Engineer: The target is a response regulator from Marinicauda: MPRSRPTVLVVEDDAIIALDMKSMLEQCGCVVMGPASSIERALTLLESETPDAGVLDINLREERIWPVARALHERGTPFVLASGYSRVEVDPAFQSAPLLSKPVLISDIRRGLARIGILKDGG

The starting binder is a nanobody: EVQLVESGGGLVQPGGSLRLSCVGSGRISPPVFMGWYRQAPGQEPEFLARIKWDGKTDYADSVKGRFTISRDLAKSTVYLQMDYLKPEDTAVYYCNALFPGMWEAAWGQGTQVTVSS

Predicted structure:
């Protein structure tokens, strides 16, 4: 039977990683907003609609994700963070958000989204 | 610590109605969202409905028009009104909620709904 699918904003500047994220999220039953390759693009997308959740890469070329994280937070939209660095500084406001280590596997996505209540784990 | 408890499940004939309740306890502010899911034996869990902080609702296509989510914030309660029930609606029904400042959703223990002649 068809199901209502959560909409998830993906922000990731690497095009190959972004497509991989999109594919994994679609396999989890989500609809992807974006992927957005920059803060500016992500904020522009948020002007039109609000997603149910976000998957946010912390480091975007020369920038950090925090303006997008704040925009989601102000809207009450939960998110998971992703990082490829072994040590990463997370804005104190968001230190409790799930943090996924790259390379991100579909099981990491599923677990992160289940933790924030967007998906239910089968058991 | 927030705990969610579902109630209102039971046995009902096809075409019947049930109203599920999910009551939150503990020291809690209004949730970011509350939602309902179900799982039948041997099947993957299925999203049914969600009501967000701003009162907007989302429904799975499989239940749209038959199920209605609502809430009573003063009682920390979310409801699922289920009409025109079919045998394929037989499952354990779970509620969840995500609260501001928390990054881990609370889940209920589930309540059984059985639709059978």
């Amino acid at each position: 039977m068809p199901r209502s699918r959560p909409t998830v904003l993906v922000v990731e500047d690497d095009a190959i990683i972004a497509l991989d994220m999109k594919s994994m999220l679609e396999q989890c039953g989500c609809v992807v907003m974006g992927p957005a390759s920059s803060i500016e693009r992500a904020l522009t997308l948020l002007e039109s609609e609000t997603p149910d959740a976000g998957v946010l890469d912390i480091n975007l070329r020369e920038e950090r994700i925090w303006p997008v994280a704040r925009a989601l937070h102000e809207r009450g939209t939960p998110f998971v963070l992703a990082s490829g660095y072994s040590r990463v500084e997370v804005d104190p406001a968001f230190q409790s958000a799930p943090l996924l280590s790259k390379p991100v596997l579909i099981s990491d996505i599923r677990r992160g989204l289940a933790r924030i209540g967007i998906l239910k784990d089968g058991g | 610590e927030v705990q969610l408890v579902e109630s209102g499940g039971g046995l009902v004939q096809p075409g019947g109605s049930l109203r599920l309740s999910c009551v939150g306890s503990g020291r809690i502010s209004p949730p970011v969202f509350m939602g309902w899911y179900r799982q039948a034996p041997g099947q993957e869990p299925e999203f049914l409905a969600r009501i967000k902080w701003d009162g907007k609702t989302d429904y799975a296509d499989s239940v749209k028009g038959r199920f209605t989510i609502s809430r009573d914030l003063a009682k920390s309660t979310v409801y699922l009104q289920m009409d025109y029930l079919k045998p394929e609606d037989t499952a354990v029904y779970y509620c969840n909620a995500l609260f501001p400042g928390m990054w881990e959703a609370a889940w209920g223990q589930g309540t059984q709904v059985t639709v059978s002649s």

Where do they meet?

Analyst: All structures and binding effects here come from computation, not measurement. Numbering is sequential along each chain, with no antibody scheme.

The nanobody covers the target's C-terminal stretch and nearby loops. In CDR3, W103 lies against target P78, F79 and S96 to P98, while A105 pairs its backbone with that of target R115. Binder Y37 and N96 hydrogen-bond to the target backbone around G117, and binder K52 forms a salt bridge with target D52.

Engineer: Would the nanobody bind better or worse after D54G?

Analyst: Worse, according to the prediction. D54, in CDR2, has no lasting contact with the target, yet the mutant cannot be placed reliably. Glycine may loosen the loop, but the contacts do not explain the loss.

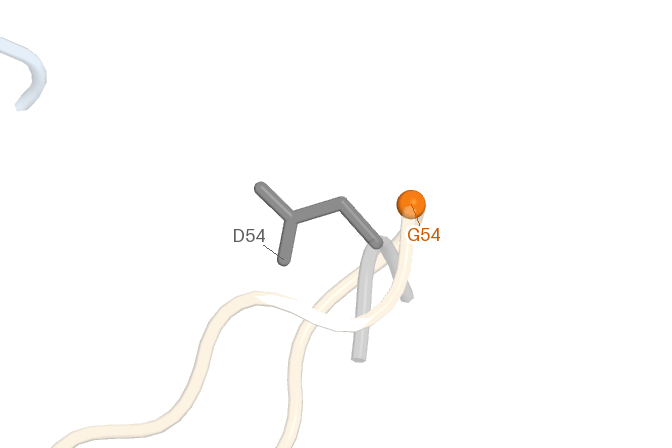
D54G is shown with the old side chain gray and the new orange; target residues, blue in close-ups, are too distant to appear here. In every panel, a dashed line is a polar contact in that particular model; the description keeps to bonds found in a majority of the models.

Engineer: How would you describe the impact of W53S on binding?

Analyst: Positive, the modelling suggests, so this mutant becomes the baseline. Neither residue at this CDR2 position holds a target contact. Elsewhere, binder E104 gains a salt bridge with target R115, and binder W103 trades target P78 and P98 for H73 and F94. Removing the bulky ring may let the nanobody settle differently.

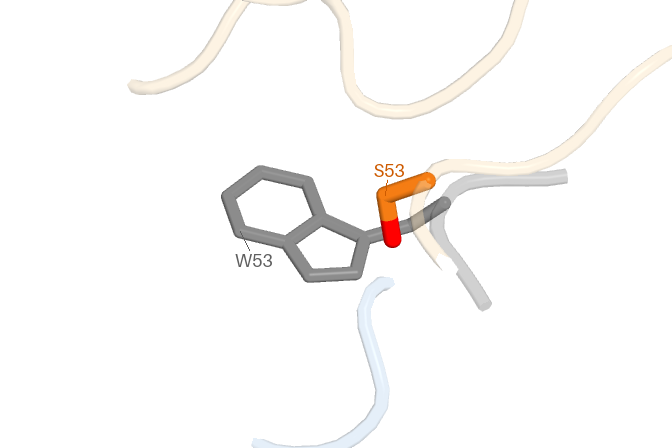
W53S is shown with no target residue near enough to draw.

Engineer: Imagine a mutant differing from the baseline only by D58K. How would its affinity compare?

Analyst: Predicted affinity is roughly unchanged, and D58 stays. In CDR2, this aspartate sits near the like charge of target D52. Lysine forms a salt bridge there, as does binder R50, but binder K52 loses its own. Binder W103 also shifts from target H73 and F94 back to P78 and P98. The gains and losses plausibly cancel.

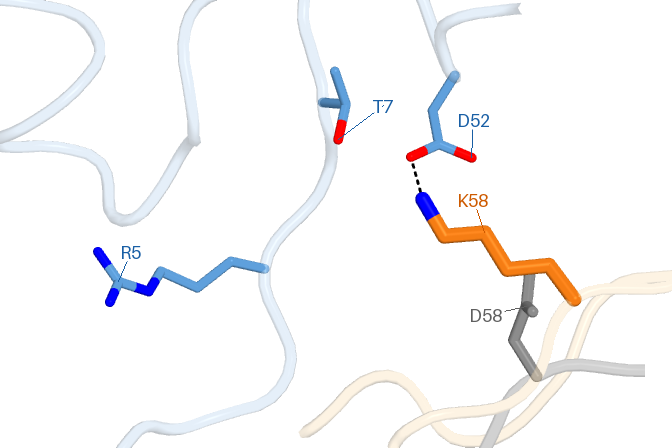
D58K appears beside target R5, T7 and D52.

Engineer: How would you characterise the impact of V32I on the bound state?

Analyst: The modelled bound state is destabilised, so valine remains. V32, in CDR1, only grazes target G76, whereas isoleucine, one carbon larger, rests against it. That closer contact does not account for the decline.

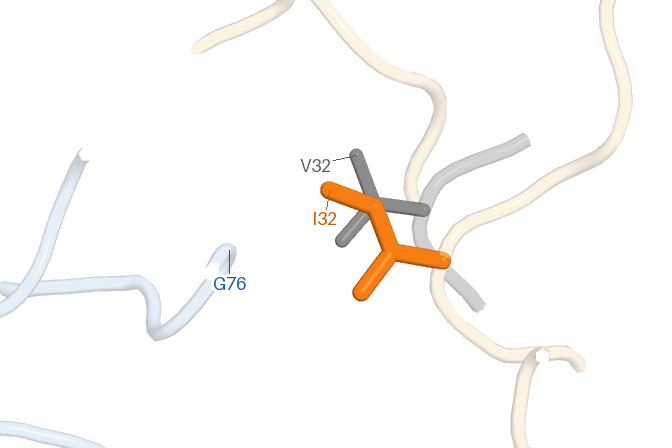
V32I appears beside target G76.

Engineer: Should A105D go into the affinity-maturation round?

Analyst: No; it is predicted to undermine binding severely. A105 makes the backbone hydrogen bond between CDR3 and target R115, and with aspartate no dependable binding geometry emerges. Backbones this close probably leave little room for a larger side chain, or for the water a carboxylate needs.

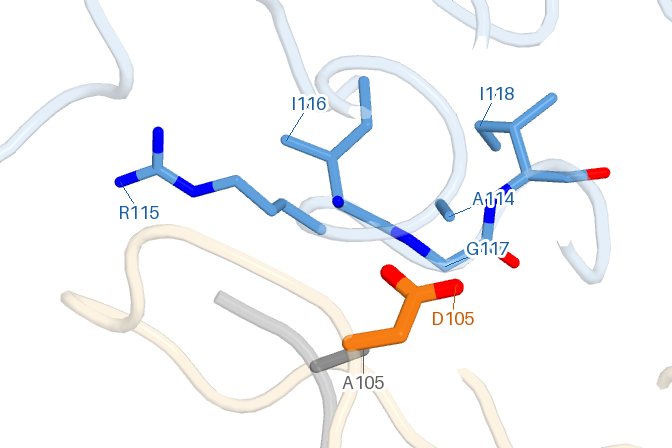
A105D is overlaid on the baseline pose, with target A114 to I118.

Engineer: Would binding be better or worse after A105E?

Analyst: Far worse, as computed, and alanine stays. Glutamate carries its charge farther from the backbone pairing with target R115, but the nanobody's position is again uncertain. Extra reach evidently offers no rescue, even with an arginine nearby.

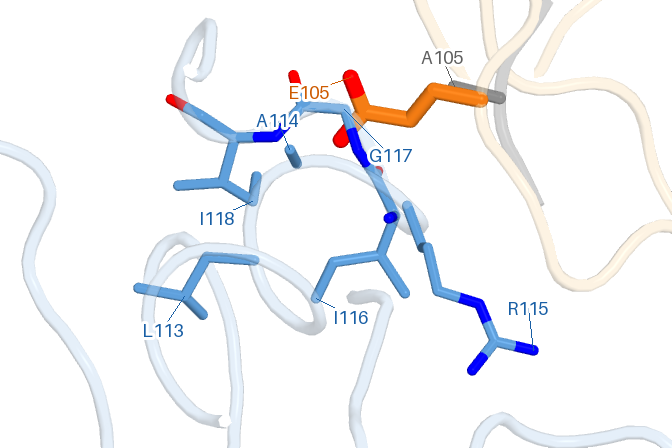
A105E is overlaid on the baseline pose, with target L113 to I118.

Engineer: What impact does W103A have on binding?

Analyst: A strongly negative one is predicted, so it is dropped. In the baseline, this CDR3 tryptophan spreads across target H73, F79, F94, S96 and A97. Alanine leaves only a methyl group, and the mutant finds no convincing fit. The broad ring probably anchors the loop on this partly aromatic patch.

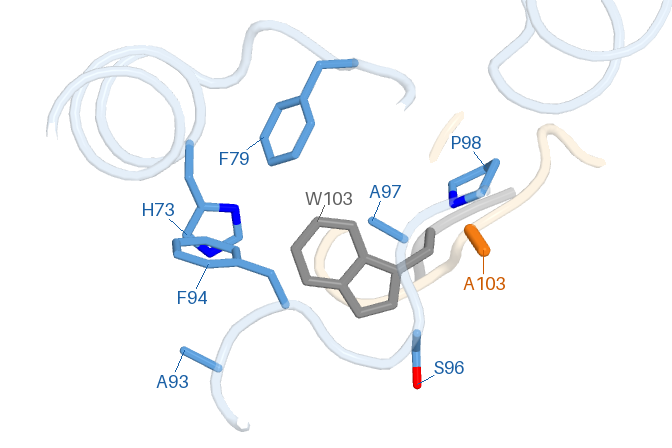
W103A is overlaid on the baseline pose, near target residues including H73, F79 and F94.

Engineer: Suppose the only change is W103L. How does affinity compare?

Analyst: It is expected to be much lower than the baseline's, so tryptophan is kept. Leucine is hydrophobic too, but gives no reliable complex. This suggests that the patch around target F79 and F94 needs the size or flat shape of the indole ring as well as its nonpolar character.

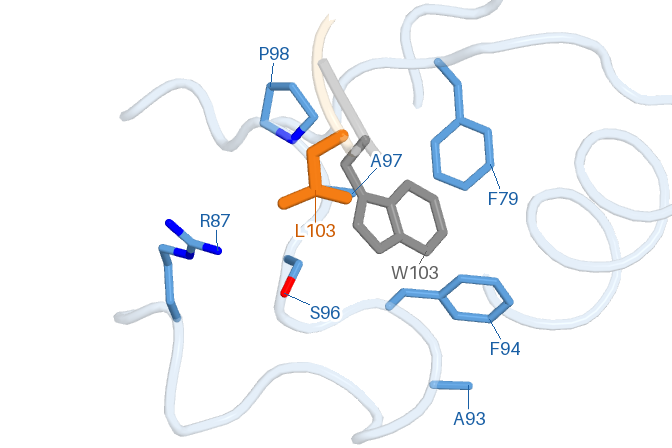
W103L is overlaid on the baseline pose, near target residues including F79, F94 and P98.

Engineer: Does R50Q belong in the maturation round?

Analyst: No; computed binding falls sharply. R50, in CDR2, only brushes target G117 and I118, yet with glutamine the binding arrangement is unresolved. Arginine's length or positive charge may matter more than those light contacts imply.

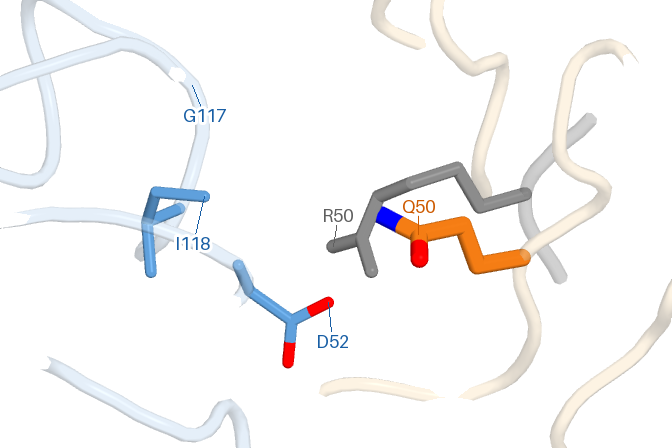
R50Q appears with target D52, G117 and I118.

Engineer: Would the nanobody bind better or worse with Y59L?

Analyst: Much worse in the prediction, so tyrosine stays. Y59, in CDR2, makes only glancing contact with target S4, and the leucine mutant has no well-defined placement. The ring might support the nanobody's own structure, though the target contacts leave the cause open.

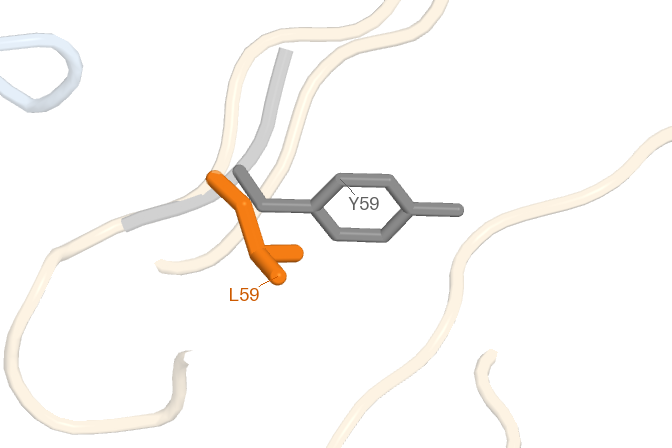
Y59L is shown with no target residue within drawing range.

Engineer: How would you describe the effect of A105L?

Analyst: Strongly negative for predicted binding, and the baseline is unchanged. Where alanine allows the backbone hydrogen bond to target R115, leucine yields no trustworthy complex. Because leucine is uncharged, size is a likelier common cause than charge for the losses at this position.

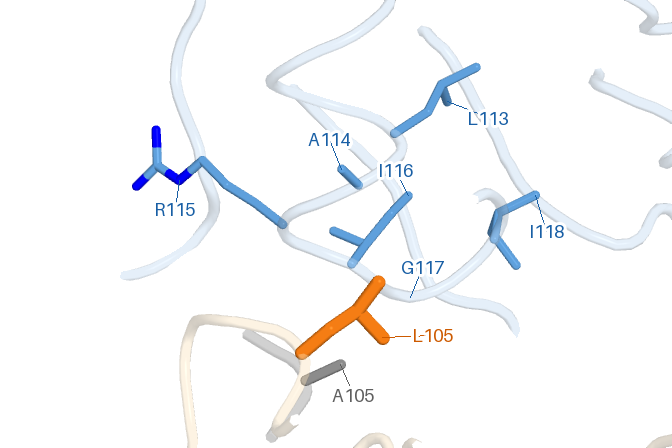
A105L is overlaid on the baseline pose, with target L113 to I118.

Engineer: Picture the baseline with just M34S added. How would affinity compare?

Analyst: Predicted affinity is higher, and M34S joins W53S in the baseline. Neither methionine nor serine at this CDR1 position keeps contact with the target, so the contacts give no explanation. A smaller side chain could adjust how neighbouring binder F33 meets target P78, G117 and I118, but that is conjecture.

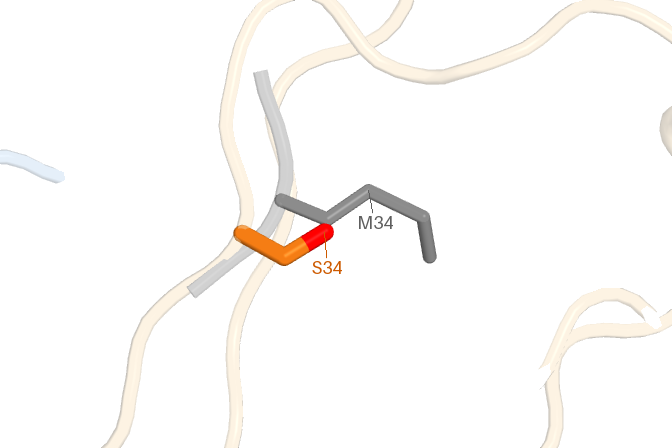
M34S is shown with no target residue close enough to include.

Engineer: What does M102T do to the bound state?

Analyst: It greatly destabilises the modelled complex, so methionine is retained. M102, in CDR3, has no persistent target partner, while threonine just skims target S96. However, adjacent binder W103 loses target H73 and F94 while picking up P78, and binder R50 loses a hydrogen bond that it makes to the target I118 backbone in the current baseline. Threonine branches close to the backbone, which may reshape the loop and displace the tryptophan.

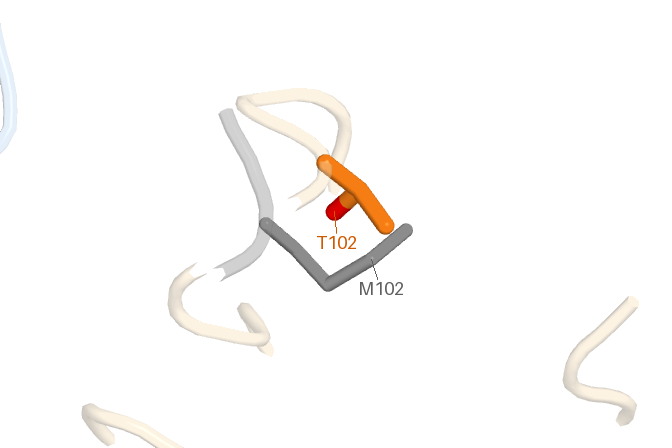
M102T is shown without target residues, none being near enough to draw.

Engineer: Should L98F go into the maturation round?

Analyst: Yes; it is predicted to boost binding, and it enters the baseline. Both side chains at this CDR3 position lie against target P78. With phenylalanine, binder W103 also reaches target A93, and binder A105 nestles against target I116. Aromatic rings often stack well on proline, and this one may help seat the whole loop.

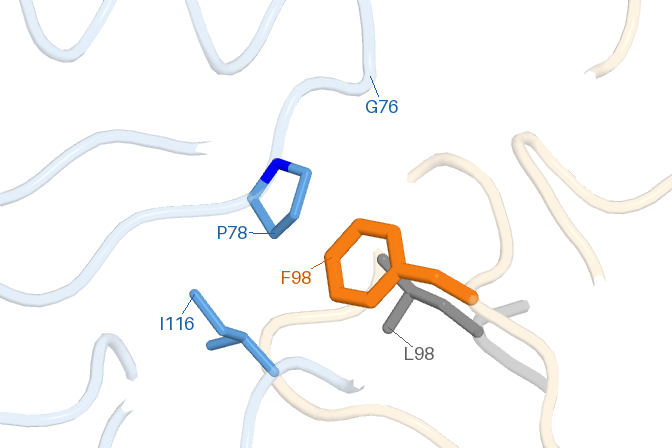
L98F appears with target G76, P78 and I116.

Engineer: Is binding better or worse after R50S?

Analyst: Far worse, by the prediction, so arginine remains. Baseline R50 hydrogen-bonds to the backbone of target I118. Serine is probably too short to span that gap, and the mutant cannot be positioned with confidence. As with glutamine, a shorter, neutral polar side chain seems a poor replacement.

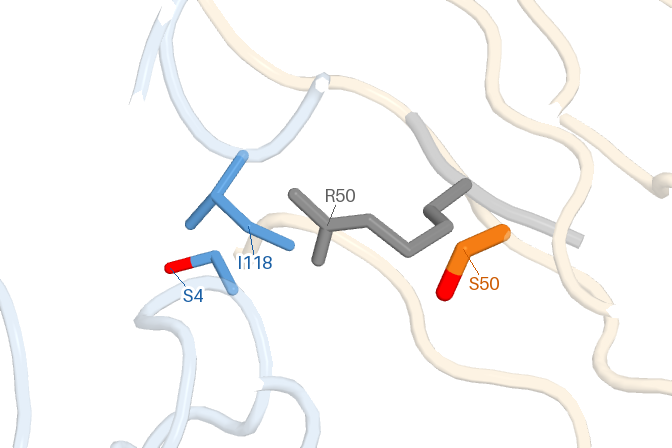
R50S appears with target S4 and I118.

Engineer: What is the impact of A105L now that the baseline includes M34S and L98F?

Analyst: Again strongly negative for computed binding, and it is left out. Alanine now touches target I116 as well as pairing with the R115 backbone, whereas leucine still gives no settled fit. The intervening substitutions apparently create no room for it.

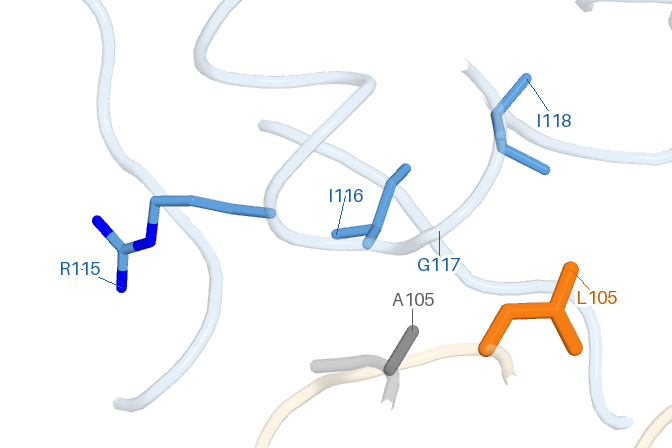
A105L appears with target R115, I116, G117 and I118.

Engineer: And how would you describe the impact of A105Y?

Analyst: Strongly negative in the prediction, so the baseline stands. Tyrosine puts a large ring where alanine's methyl meets target I116, and no credible bound arrangement results. Acidic, aliphatic and aromatic replacements all fare badly, consistent with crowding that disrupts the backbone pairing with target R115.

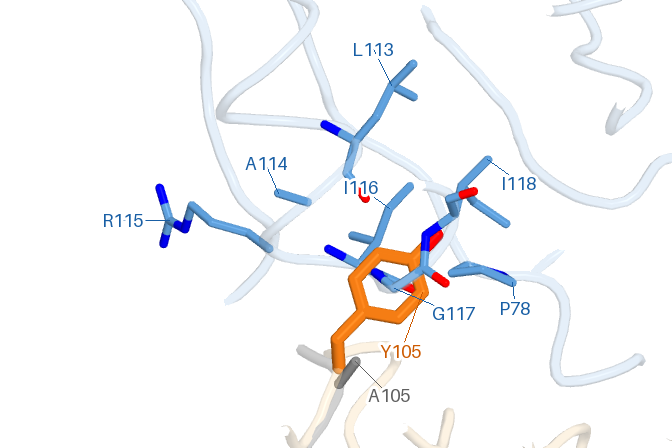
A105Y is overlaid on the baseline pose, with target P78 and L113 to I118.

Engineer: Which design comes out best overall?

Analyst: W53S+M34S+L98F, which is predicted to bind far better than the starting nanobody and has a confidently modelled interface. Its sequence is: EVQLVESGGGLVQPGGSLRLSCVGSGRISPPVFSGWYRQAPGQEPEFLARIKSDGKTDYADSVKGRFTISRDLAKSTVYLQMDYLKPEDTAVYYCNAFFPGMWEAAWGQGTQVTVSS

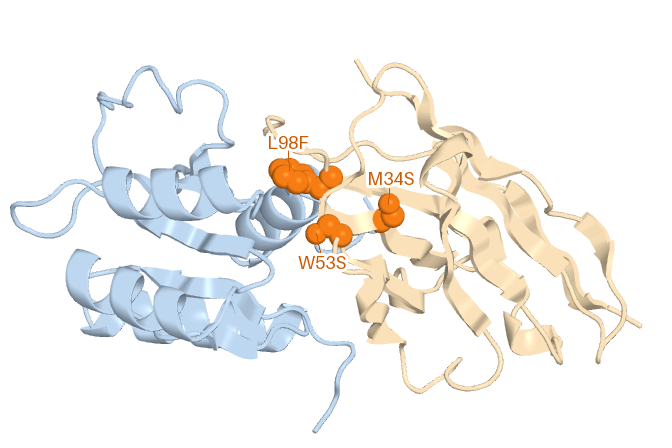
The final complex shows the target in pale blue and the binder in pale orange, with the side chains of W53S+M34S+L98F as orange spheres.

Engineer: What does this target want from a binder?

Analyst: The predictions favor a CDR3 that combines broad rings with one small side chain. Binder position 103 suits tryptophan, covering target H73, F79, A93, F94, S96 and A97. Binder position 98 does better with phenylalanine than leucine against target P78. Binder position 105 suits alanine, tucked against target I116 with its backbone bonded to R115.

They also favor arginine at binder position 50, which joins Y37 and N96 in hydrogen-bonding to the target backbone at G117 and I118. Binder E104 and K52 form salt bridges with target R115 and D52 respectively, and framework P45, Y94 and W107 gather around target K120. Of these binder residues, only R50 is tested by substitution.

Away from direct contact, the predictions favor serine at binder positions 34 and 53 while keeping D54 and M102. At the interface's edge, they favor keeping binder V32 and Y59, and reversing the charge of D58 brings no clear gain. Above all, they argue against enlarging binder A105, shrinking W103 or replacing R50 with a shorter, neutral side chain.